The target was a DUF4248 domain-containing protein from Porphyromonas.

Target sequence: MTQNQNTIQRQKAKYAVMTVKEVAVCYYPTYSPRYASQKFRRDIEEYPELKKALEAHGWQMNKRSFFPAHLDLLKQYLGAWDV

Starting antibody Fv, numbered sequentially along each chain: VH: DVQLQESGPSLVKPSQTLSLTCSVTGDSVTSDAWSWIRKFPGNRLEYMGYVDDEGITNYNPSLKSRISITRDTSKNQYYLDLNSVTTEDTATYYCANGGFDYWGQGTLVTVSA VL: DIVLTQSPATLSVTPGNSVSLSCRASQSRPGILHWYQQKSHESPRLLIKYASRRNSGIPSRFSGSGSGTDFTLSINSVETEDFGMYFCQQEYKKGITFGGGTKLEIK

Co-folded model of the target and the binder:
């Protein structure tokens, strides 16, 4: 891959992946990042339809990151944080 | 099962400090964030602030000069201090966890001369 | 700041009939909108999370819908135990806000 394609891939990967904590603070901006992450993981655990959808796309509760397919599912079930 | 109970005075004079205690049972005060909410006459709810699992606080900006939320982990309690009260601070005060899925029964505090 | 406007302020209904309660946000935000019930002399109880997901133990006659700025709590076949106050609540950037409430009362 050329240098331009490598740079585009790294930029795309950075924008396409978010940590659980990064997403959690978007939903719960008034809490500390640590507590927001705890609360958000609990929300997923208590929402079986969302949890099953995430798992069907390769995510598990012990993962620290979401891929783009997971982010789309989160926005579908919980609402978009970036509107 | 988590239970929360408010305690403190029911009557406070203007310019004094309103001080309330929330006693937490069924969970450790270090395992969640803990909030104060009040309900004014006329049923308007106002979020006041929280203290989190690390002891870090966040306050409603409208109250930030007058409010303090603290905790005592050995007693499994957290506290509200609201300074310089006026009659406009008359409300029912609730403690609740960070997710607002557990609430105390509420305590009415009247601010009156 | 997000202002949550609930309507109507009071809703009178005969038990057995169905009702819808409105919550309108002043700005479009994430669908983190929750519904609470508060009966006389009780603390608030969480009914609906994320606009549409019933909390554990909440009867199926309660449902929520909506997105963006317009949200609805529906109660199918109101029971006498359902009378009381209903509040919507949202959290985003500017903190936690509650709607002004709707009082559901017997007709």
């Amino acid at each position: 891959m050329t240098q331009n394609q490598n740079t585009i891939q790294r930029q795309k990967a950075k924008y396409a992946v978010m940590t659980v904590k990064e997403v959690a603070v978007c939903y719960y901006p008034t809490y500390s990042p640590r507590y927001a992450s705890q609360k958000f993981r609990r929300d997923i655990e208590e929402y079986p339809e969302l949890k099953k959808a995430l798992e069907a796309h390769g995510w598990q509760m012990n993962k620290r990151s979401f891929f783009p397919a997971h982010l789309d599912l989160l926005k579908q079930y919980l609402g978009a944080w970036d509107v | 099962d988590v239970q929360l109970q408010e305690s403190g005075p029911s009557l406070v004079k203007p310019s004094q400090t309103l001080s309330l205690t929330c006693s937490v049972t069924g969970d450790s005060v270090t395992s969640d964030a803990w909030s104060w909410i009040r309900k004014f006459p006329g049923n308007r709810l106002e979020y006041m602030g929280y203290v989190d699992d690390e002891g870090i606080t966040n306050y409603n900006p409208s109250l930030k000069s007058r409010i303090s939320i603290t905790r005592d982990t050995s007693k499994n309690q957290y506290y509200l201090d609201l300074n310089s009260v006026t009659t406009e601070d008359t409300a029912t005060y609730y403690c609740a966890n960070g997710g607002f899925d557990y609430w105390g029964q509420g305590t009415l505090v009247t601010v009156s001369a | 700041d997000i202002v949550l406007t609930q309507s109507p302020a009071t809703l009178s209904v005969t038990p057995g009939n169905s009702v819808s309660l409105s919550c309108r946000a002043s700005q479009s935000r994430p669908g983190i909108l929750h519904w609470y019930q508060q009966k006389s002399h009780e603390s608030p109880r969480l009914l609906i999370k994320y606009a549409s997901r019933r909390n554990s133990g909440i009867p199926s006659r309660f449902s929520g819908s909506g997105s963006g700025t317009d949200f609805t709590l529906s109660i199918n076949s109101v029971e006498t135990e359902d009378f009381g106050m209903y509040f919507c609540q949202q959290e985003y950037k500017k903190g936690i806000t509650f709607g002004g409430g709707t009082k559901l009362e017997i007709k």

All structures and binding effects were predicted from computer models of the interface, not measured.

Step 1 was heavy-chain p.Ala33Asn + light-chain p.Pro30Ile. The alanine had rested against target Tyr35, and the proline against target Ala80 and Trp81. Predicted affinity fell, and the starting design remained the running best. No reliable pose emerged to show which mutation was responsible.

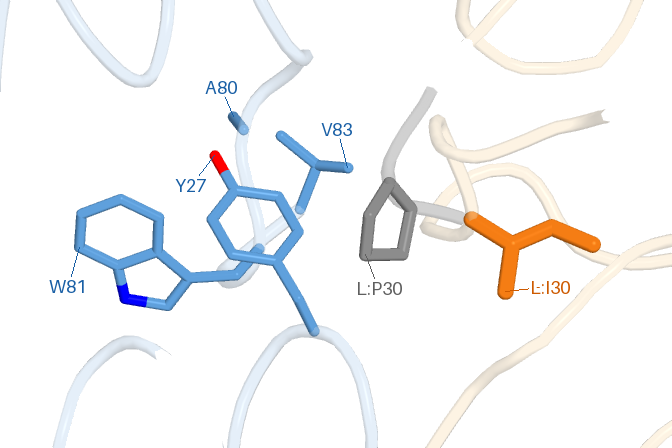
Light-chain p.Pro30Ile overlaid on the earlier pose, with the old side chain gray, the new one orange, and target Tyr27, Ala80, Trp81 and Val83 blue. These views use one predicted model apiece and draw its polar contacts as dashes; only those that persist from model to model count as bonds in the text.

Step 2 tried light-chain p.Ser28His + p.Gly31Arg. The serine had only grazed target Val83, and the glycine target Leu78 and Ala80. Predicted affinity hardly moved, and the pair was not kept. The pose was too uncertain to assign contacts to the larger side chains.

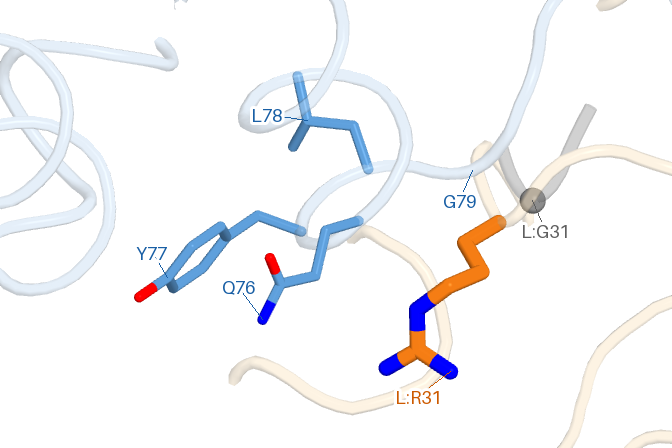
Light-chain p.Gly31Arg overlaid on the earlier pose, near target Gln76, Tyr77, Leu78 and Gly79.

Step 3, light-chain p.Ile96Ala, shortened a side chain in faint contact with target Thr30 and Tyr31. It was computed to be unfavorable and was dropped. No dependable pose explained this, although the isoleucine may have supported the shape of its loop, CDR-L3.

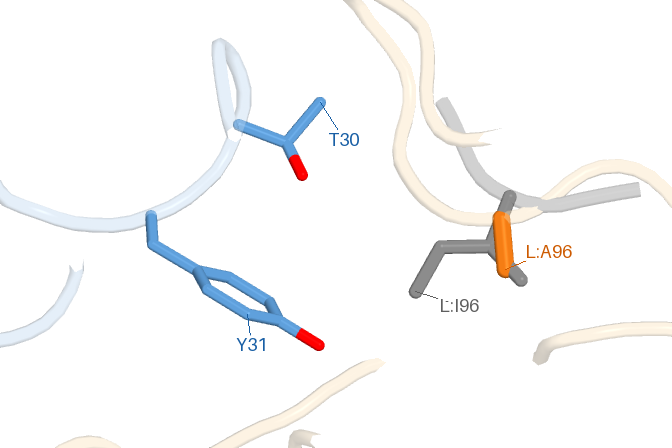
Light-chain p.Ile96Ala beside target Thr30 and Tyr31.

Step 4 combined light-chain p.Arg53Thr + p.Glu91Gly. The arginine had touched target Tyr47 and hydrogen-bonded to the backbone of target Glu46. The glutamate had lain along target Tyr28, Pro29 and Thr30, hydrogen-bonding to the last. The variant, a poorer predicted binder, was discarded. It could not be placed reliably, so lost hydrogen bonds were only a possible cause.

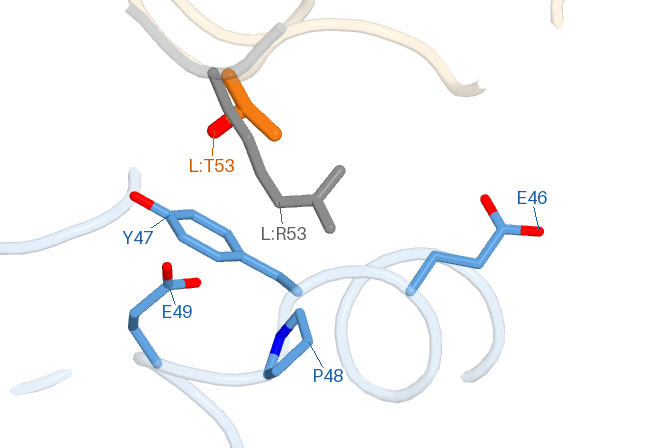
Light-chain p.Arg53Thr overlaid on the earlier pose, near target Glu46, Tyr47, Pro48 and Glu49.

Step 5 was heavy-chain p.Ala33Tyr + light-chain p.Tyr50Met. The alanine had touched target Tyr35, while the tyrosine had hydrogen-bonded to target Tyr28 and Asp43 and leaned on target Leu78. Predicted affinity fell, and neither was kept. Without a trustworthy pose, crowding at the first site and lost bonds at the second were both plausible.

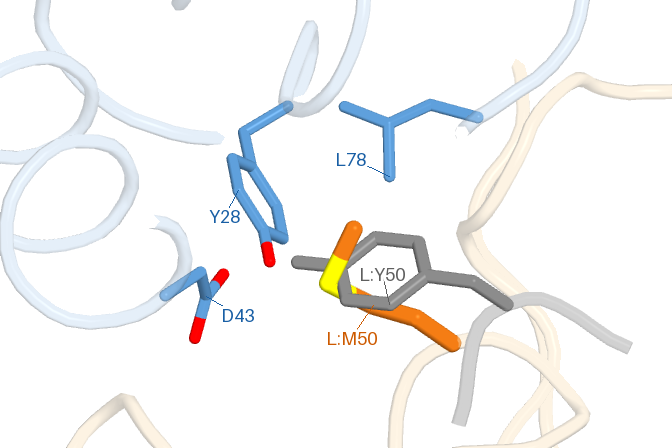
Light-chain p.Tyr50Met among target Tyr28, Asp43 and Leu78.

Step 6, light-chain p.Tyr50Lys, changed that same tyrosine alone. This was computed to be unfavorable, leaving the starting design in place. The pose was uncertain, but a positive charge near target Asp43 apparently could not replace the ring and its hydroxyl.

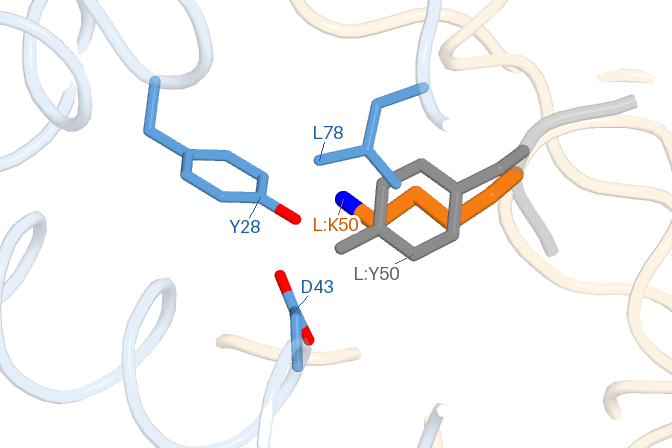
Light-chain p.Tyr50Lys overlaid on the earlier pose, near target Tyr28, Asp43 and Leu78.

Step 7 made heavy-chain p.Gly99Asp in CDR-H3, where the glycine had just brushed target Tyr31, Tyr35 and Lys39. Predicted affinity rose, and the variant became the running best. The aspartate formed salt bridges with target Lys39 and Arg42, a helical turn apart. Pairing with both charges probably outweighed the lost packing of heavy-chain Asp32 against target Tyr35.

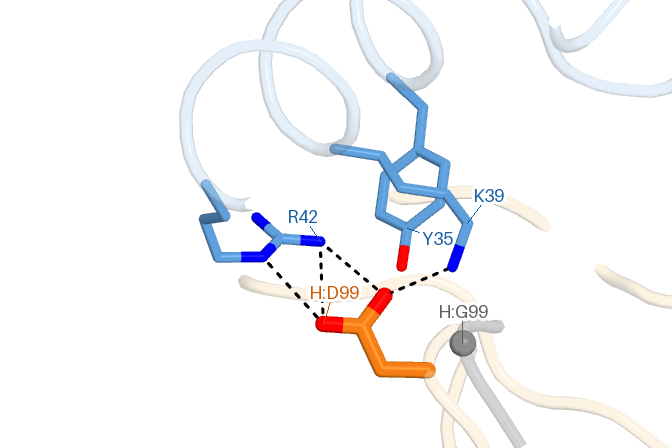
Heavy-chain p.Gly99Asp with target Tyr35, Lys39 and Arg42.

Step 8, heavy-chain p.Asp99Gly + light-chain p.Asn55Glu, changed the salt-bridging aspartate and an asparagine with no stable target contact. Predicted affinity fell sharply, and the running best stood. No firm pose was obtained. Removing the bridges likely mattered, though the glutamate may have added to the cost.

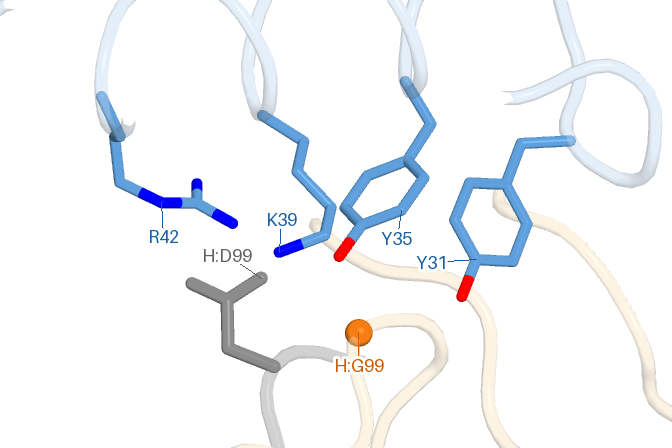
Heavy-chain p.Asp99Gly with target Tyr31, Tyr35, Lys39 and Arg42.

Step 9 tried light-chain p.Ile32Thr in CDR-L1, where the isoleucine had sat against target Tyr27. The mutation was computed to be roughly neutral and was not kept. Threonine made no lasting target contact, suggesting that the isoleucine's packing had contributed little.

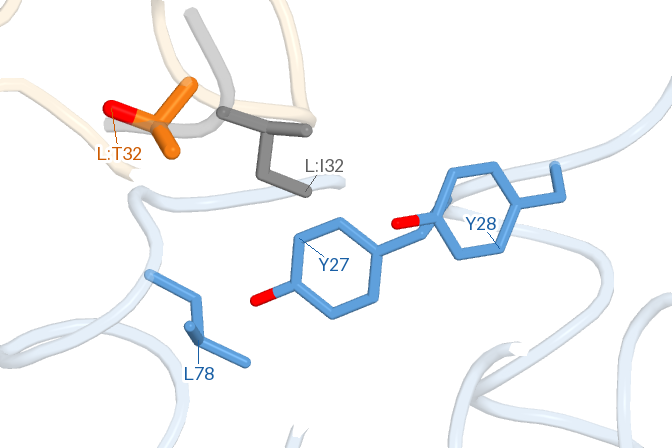
Light-chain p.Ile32Thr near target Tyr27, Tyr28 and Leu78.

Step 10, light-chain p.Ile32Asn, replaced the same isoleucine beside target Tyr27. Predicted affinity stayed about level, and the running best was unchanged. Asparagine hydrogen-bonded to that tyrosine's backbone, and heavy-chain Asp32 regained its packing against target Tyr35. The new bond may only have repaid the cost of displacing water.

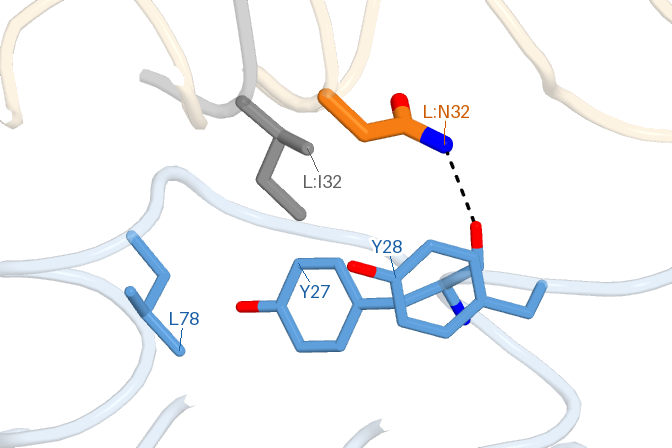
Light-chain p.Ile32Asn near target Tyr27, Tyr28 and Leu78.

Step 11, light-chain p.Ile32Lys, again exchanged the isoleucine touching target Tyr27. The result was a better predicted binder and became the running best. Lysine hydrogen-bonded to target Tyr28 and formed a salt bridge with target Asp43, so its reach and charge probably helped. Light-chain Glu91, Tyr92 and Lys93 also gained contacts, with target Tyr31, Gly79 and Val83 respectively.

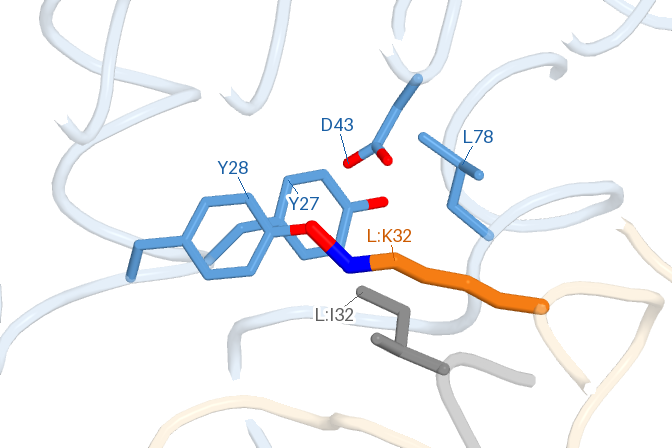
Light-chain p.Ile32Lys with target Tyr27, Tyr28, Asp43 and Leu78.

Step 12 was heavy-chain p.Asp32Asn + light-chain p.Arg53Val. The aspartate had hydrogen-bonded to target Tyr35, and the arginine by then lay against target Pro48. Predicted affinity rose sharply, and both were carried forward. Asparagine kept the hydrogen bond, while valine nestled against target Tyr47 and Pro48, a surface plausibly suited to a compact nonpolar group. The heavy-chain Gly98 backbone gained a bond to target Lys39, but light-chain Lys32 lost its salt bridge. This step alone could not divide the credit.

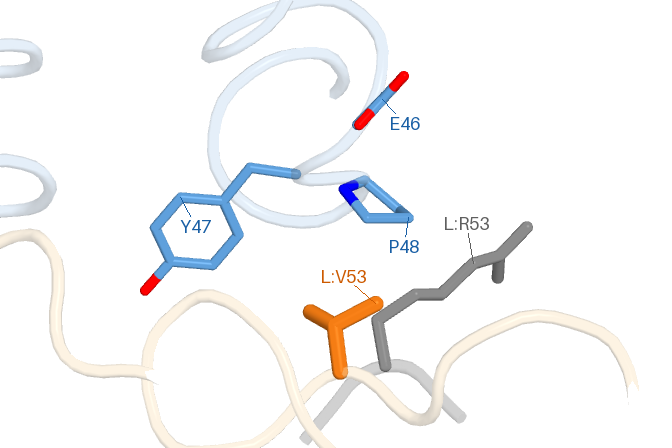
Light-chain p.Arg53Val beside target Glu46, Tyr47 and Pro48.

Step 13 made light-chain p.Tyr50Ser. The tyrosine had hydrogen-bonded to target Asp43 and fitted among target Asp43, Glu46, Tyr47 and Leu78. Computed to be unfavorable, the mutation was dropped. Serine, probably too short for this site, held no steady contact, and light-chain Val53 lost touch with target Pro48.

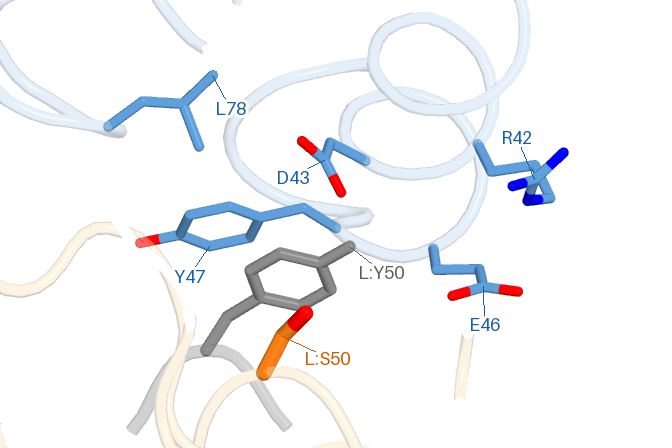
Light-chain p.Tyr50Ser among target Arg42, Asp43, Glu46, Tyr47 and Leu78.

Step 14, heavy-chain p.Ser31Arg + light-chain p.Tyr50Ser, changed that tyrosine along with a serine that had skimmed target Gln38. The variant was a much poorer predicted binder and was set aside. The arginine scarcely reached target Gln38, and the new serine only grazed target Glu46. The missing ring likely contributed, but the contacts did not explain the steeper fall.

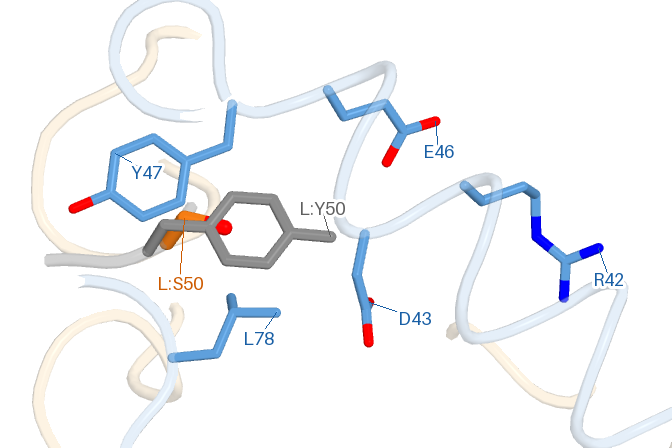
Light-chain p.Tyr50Ser in the double mutant, with target Arg42, Asp43, Glu46, Tyr47 and Leu78.

Step 15 combined heavy-chain p.Gly98His + light-chain p.Tyr50Gln. The glycine backbone had bonded to target Lys39, and the tyrosine had filled its site by target Asp43. Predicted affinity fell steeply, and neither was retained. Histidine met target Tyr31 and Tyr35, while heavy-chain Asn32, Ala33 and Tyr50 each lost a contact, perhaps through crowding. Glutamine reached target Tyr47 and the backbone of target Asp43, replacing only part of the ring's packing.

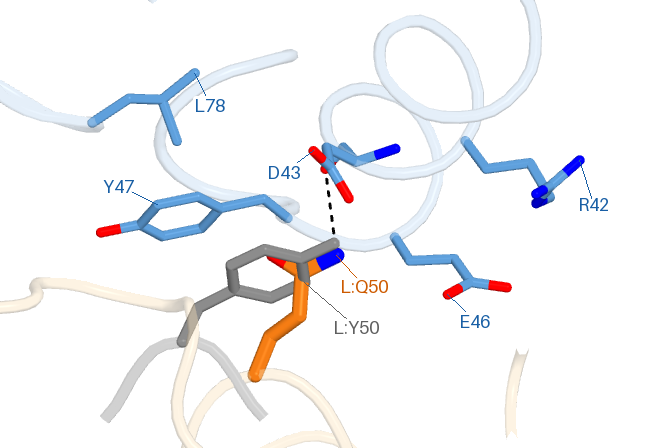
Light-chain p.Tyr50Gln among target Arg42, Asp43, Glu46, Tyr47 and Leu78.

Step 16, heavy-chain p.Asn32Asp, reverted a residue hydrogen-bonded to target Tyr35. Predicted affinity was essentially unchanged, and the running best kept asparagine. Aspartate made the same bond, which suggested that light-chain Val53 had supplied most of the gain in step 12.

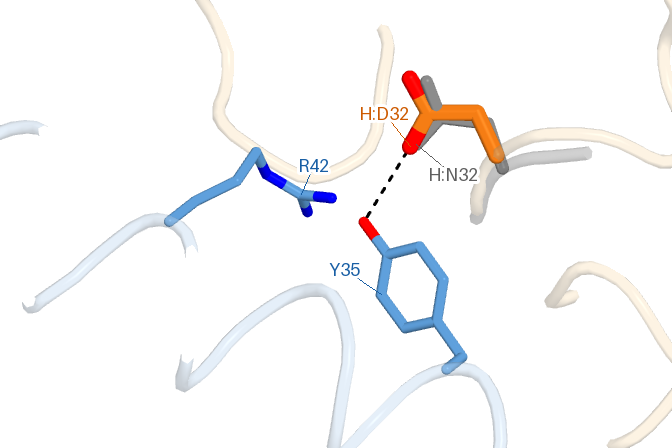
Heavy-chain p.Asn32Asp with target Tyr35 and Arg42.

Step 17 made heavy-chain p.Ser31Arg alone, at the serine skimming target Gln38. It was computed to be about neutral and was not adopted. Arginine remained just as peripheral, so any cost it had added in step 14 seemingly depended on the accompanying mutation.

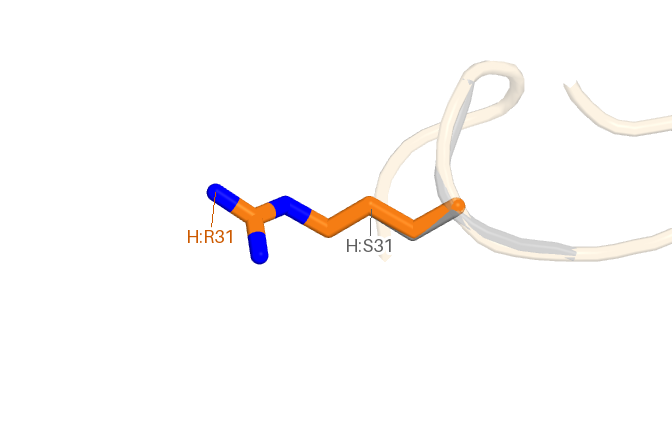
Heavy-chain p.Ser31Arg, with no target residue near enough to draw.

Step 18 was light-chain p.Tyr50Lys + p.Tyr92Phe. The first tyrosine had hydrogen-bonded to target Asp43, the second to the backbone of target Ala80. Predicted affinity fell, and the pair was dropped. Lysine formed a salt bridge with target Asp43 but did not pack against target Glu46 or Leu78. Phenylalanine touched target Tyr27 without the old hydrogen bond, and heavy-chain Asp99 came near the like-charged target Glu46. Any of these shortcomings could have contributed.

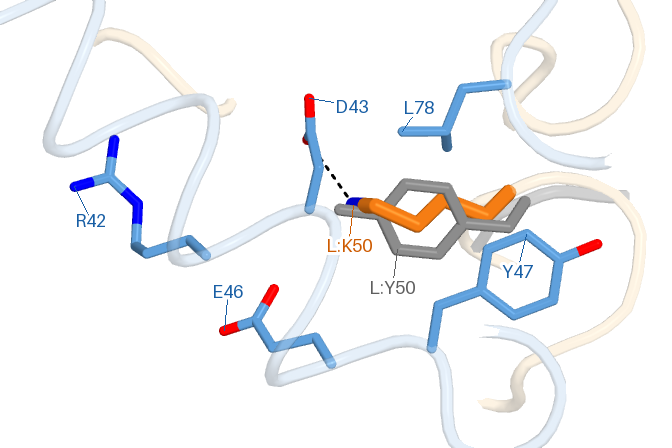
Light-chain p.Tyr50Lys among target Arg42, Asp43, Glu46, Tyr47 and Leu78.

The best design overall came from step 12 and was a far better predicted binder than the start. It carried heavy-chain p.Asp32Asn + p.Gly99Asp and light-chain p.Ile32Lys + p.Arg53Val.

Final sequence: VH: DVQLQESGPSLVKPSQTLSLTCSVTGDSVTSNAWSWIRKFPGNRLEYMGYVDDEGITNYNPSLKSRISITRDTSKNQYYLDLNSVTTEDTATYYCANGDFDYWGQGTLVTVSA VL: DIVLTQSPATLSVTPGNSVSLSCRASQSRPGKLHWYQQKSHESPRLLIKYASVRNSGIPSRFSGSGSGTDFTLSINSVETEDFGMYFCQQEYKKGITFGGGTKLEIK

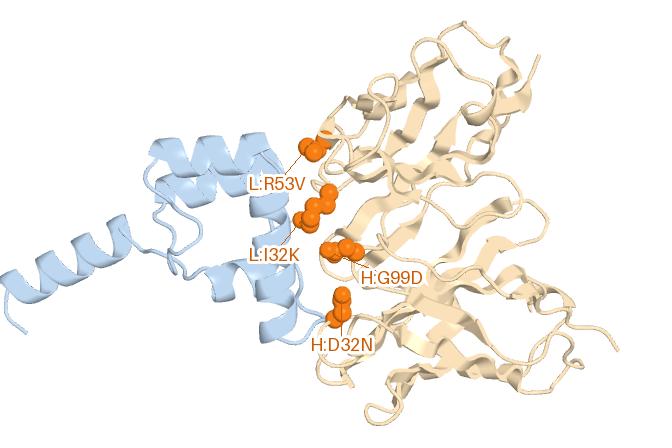
The final complex, with the target pale blue, the binder pale orange and the side chains that differ from the start as orange spheres.

The predictions favored an aspartate at heavy-chain position 99, facing target Lys39 and Arg42, and a tyrosine at light-chain position 50, offering both a ring and a hydrogen bond around target Asp43. They also appeared to favor a compact nonpolar residue at light-chain position 53, against target Tyr47 and Pro48. Lysine was preferred at light-chain position 32, although it ended up against target Leu78 without its salt bridge. Heavy-chain position 32 accepted either aspartate or asparagine.

Other modelled contacts were never tested singly: heavy-chain Asp53 and Glu54 with target Arg34, heavy-chain Tyr50 with target Thr30 and Tyr31, light-chain Lys49 with target Glu46, and light-chain Glu91 with target Lys39. The predictions argued against replacing light-chain Tyr50, even with a complementary charge, and against trimming light-chain Ile96. Larger residues at heavy-chain positions 33 and 98 also looked unfavorable, though that evidence came only from paired mutations.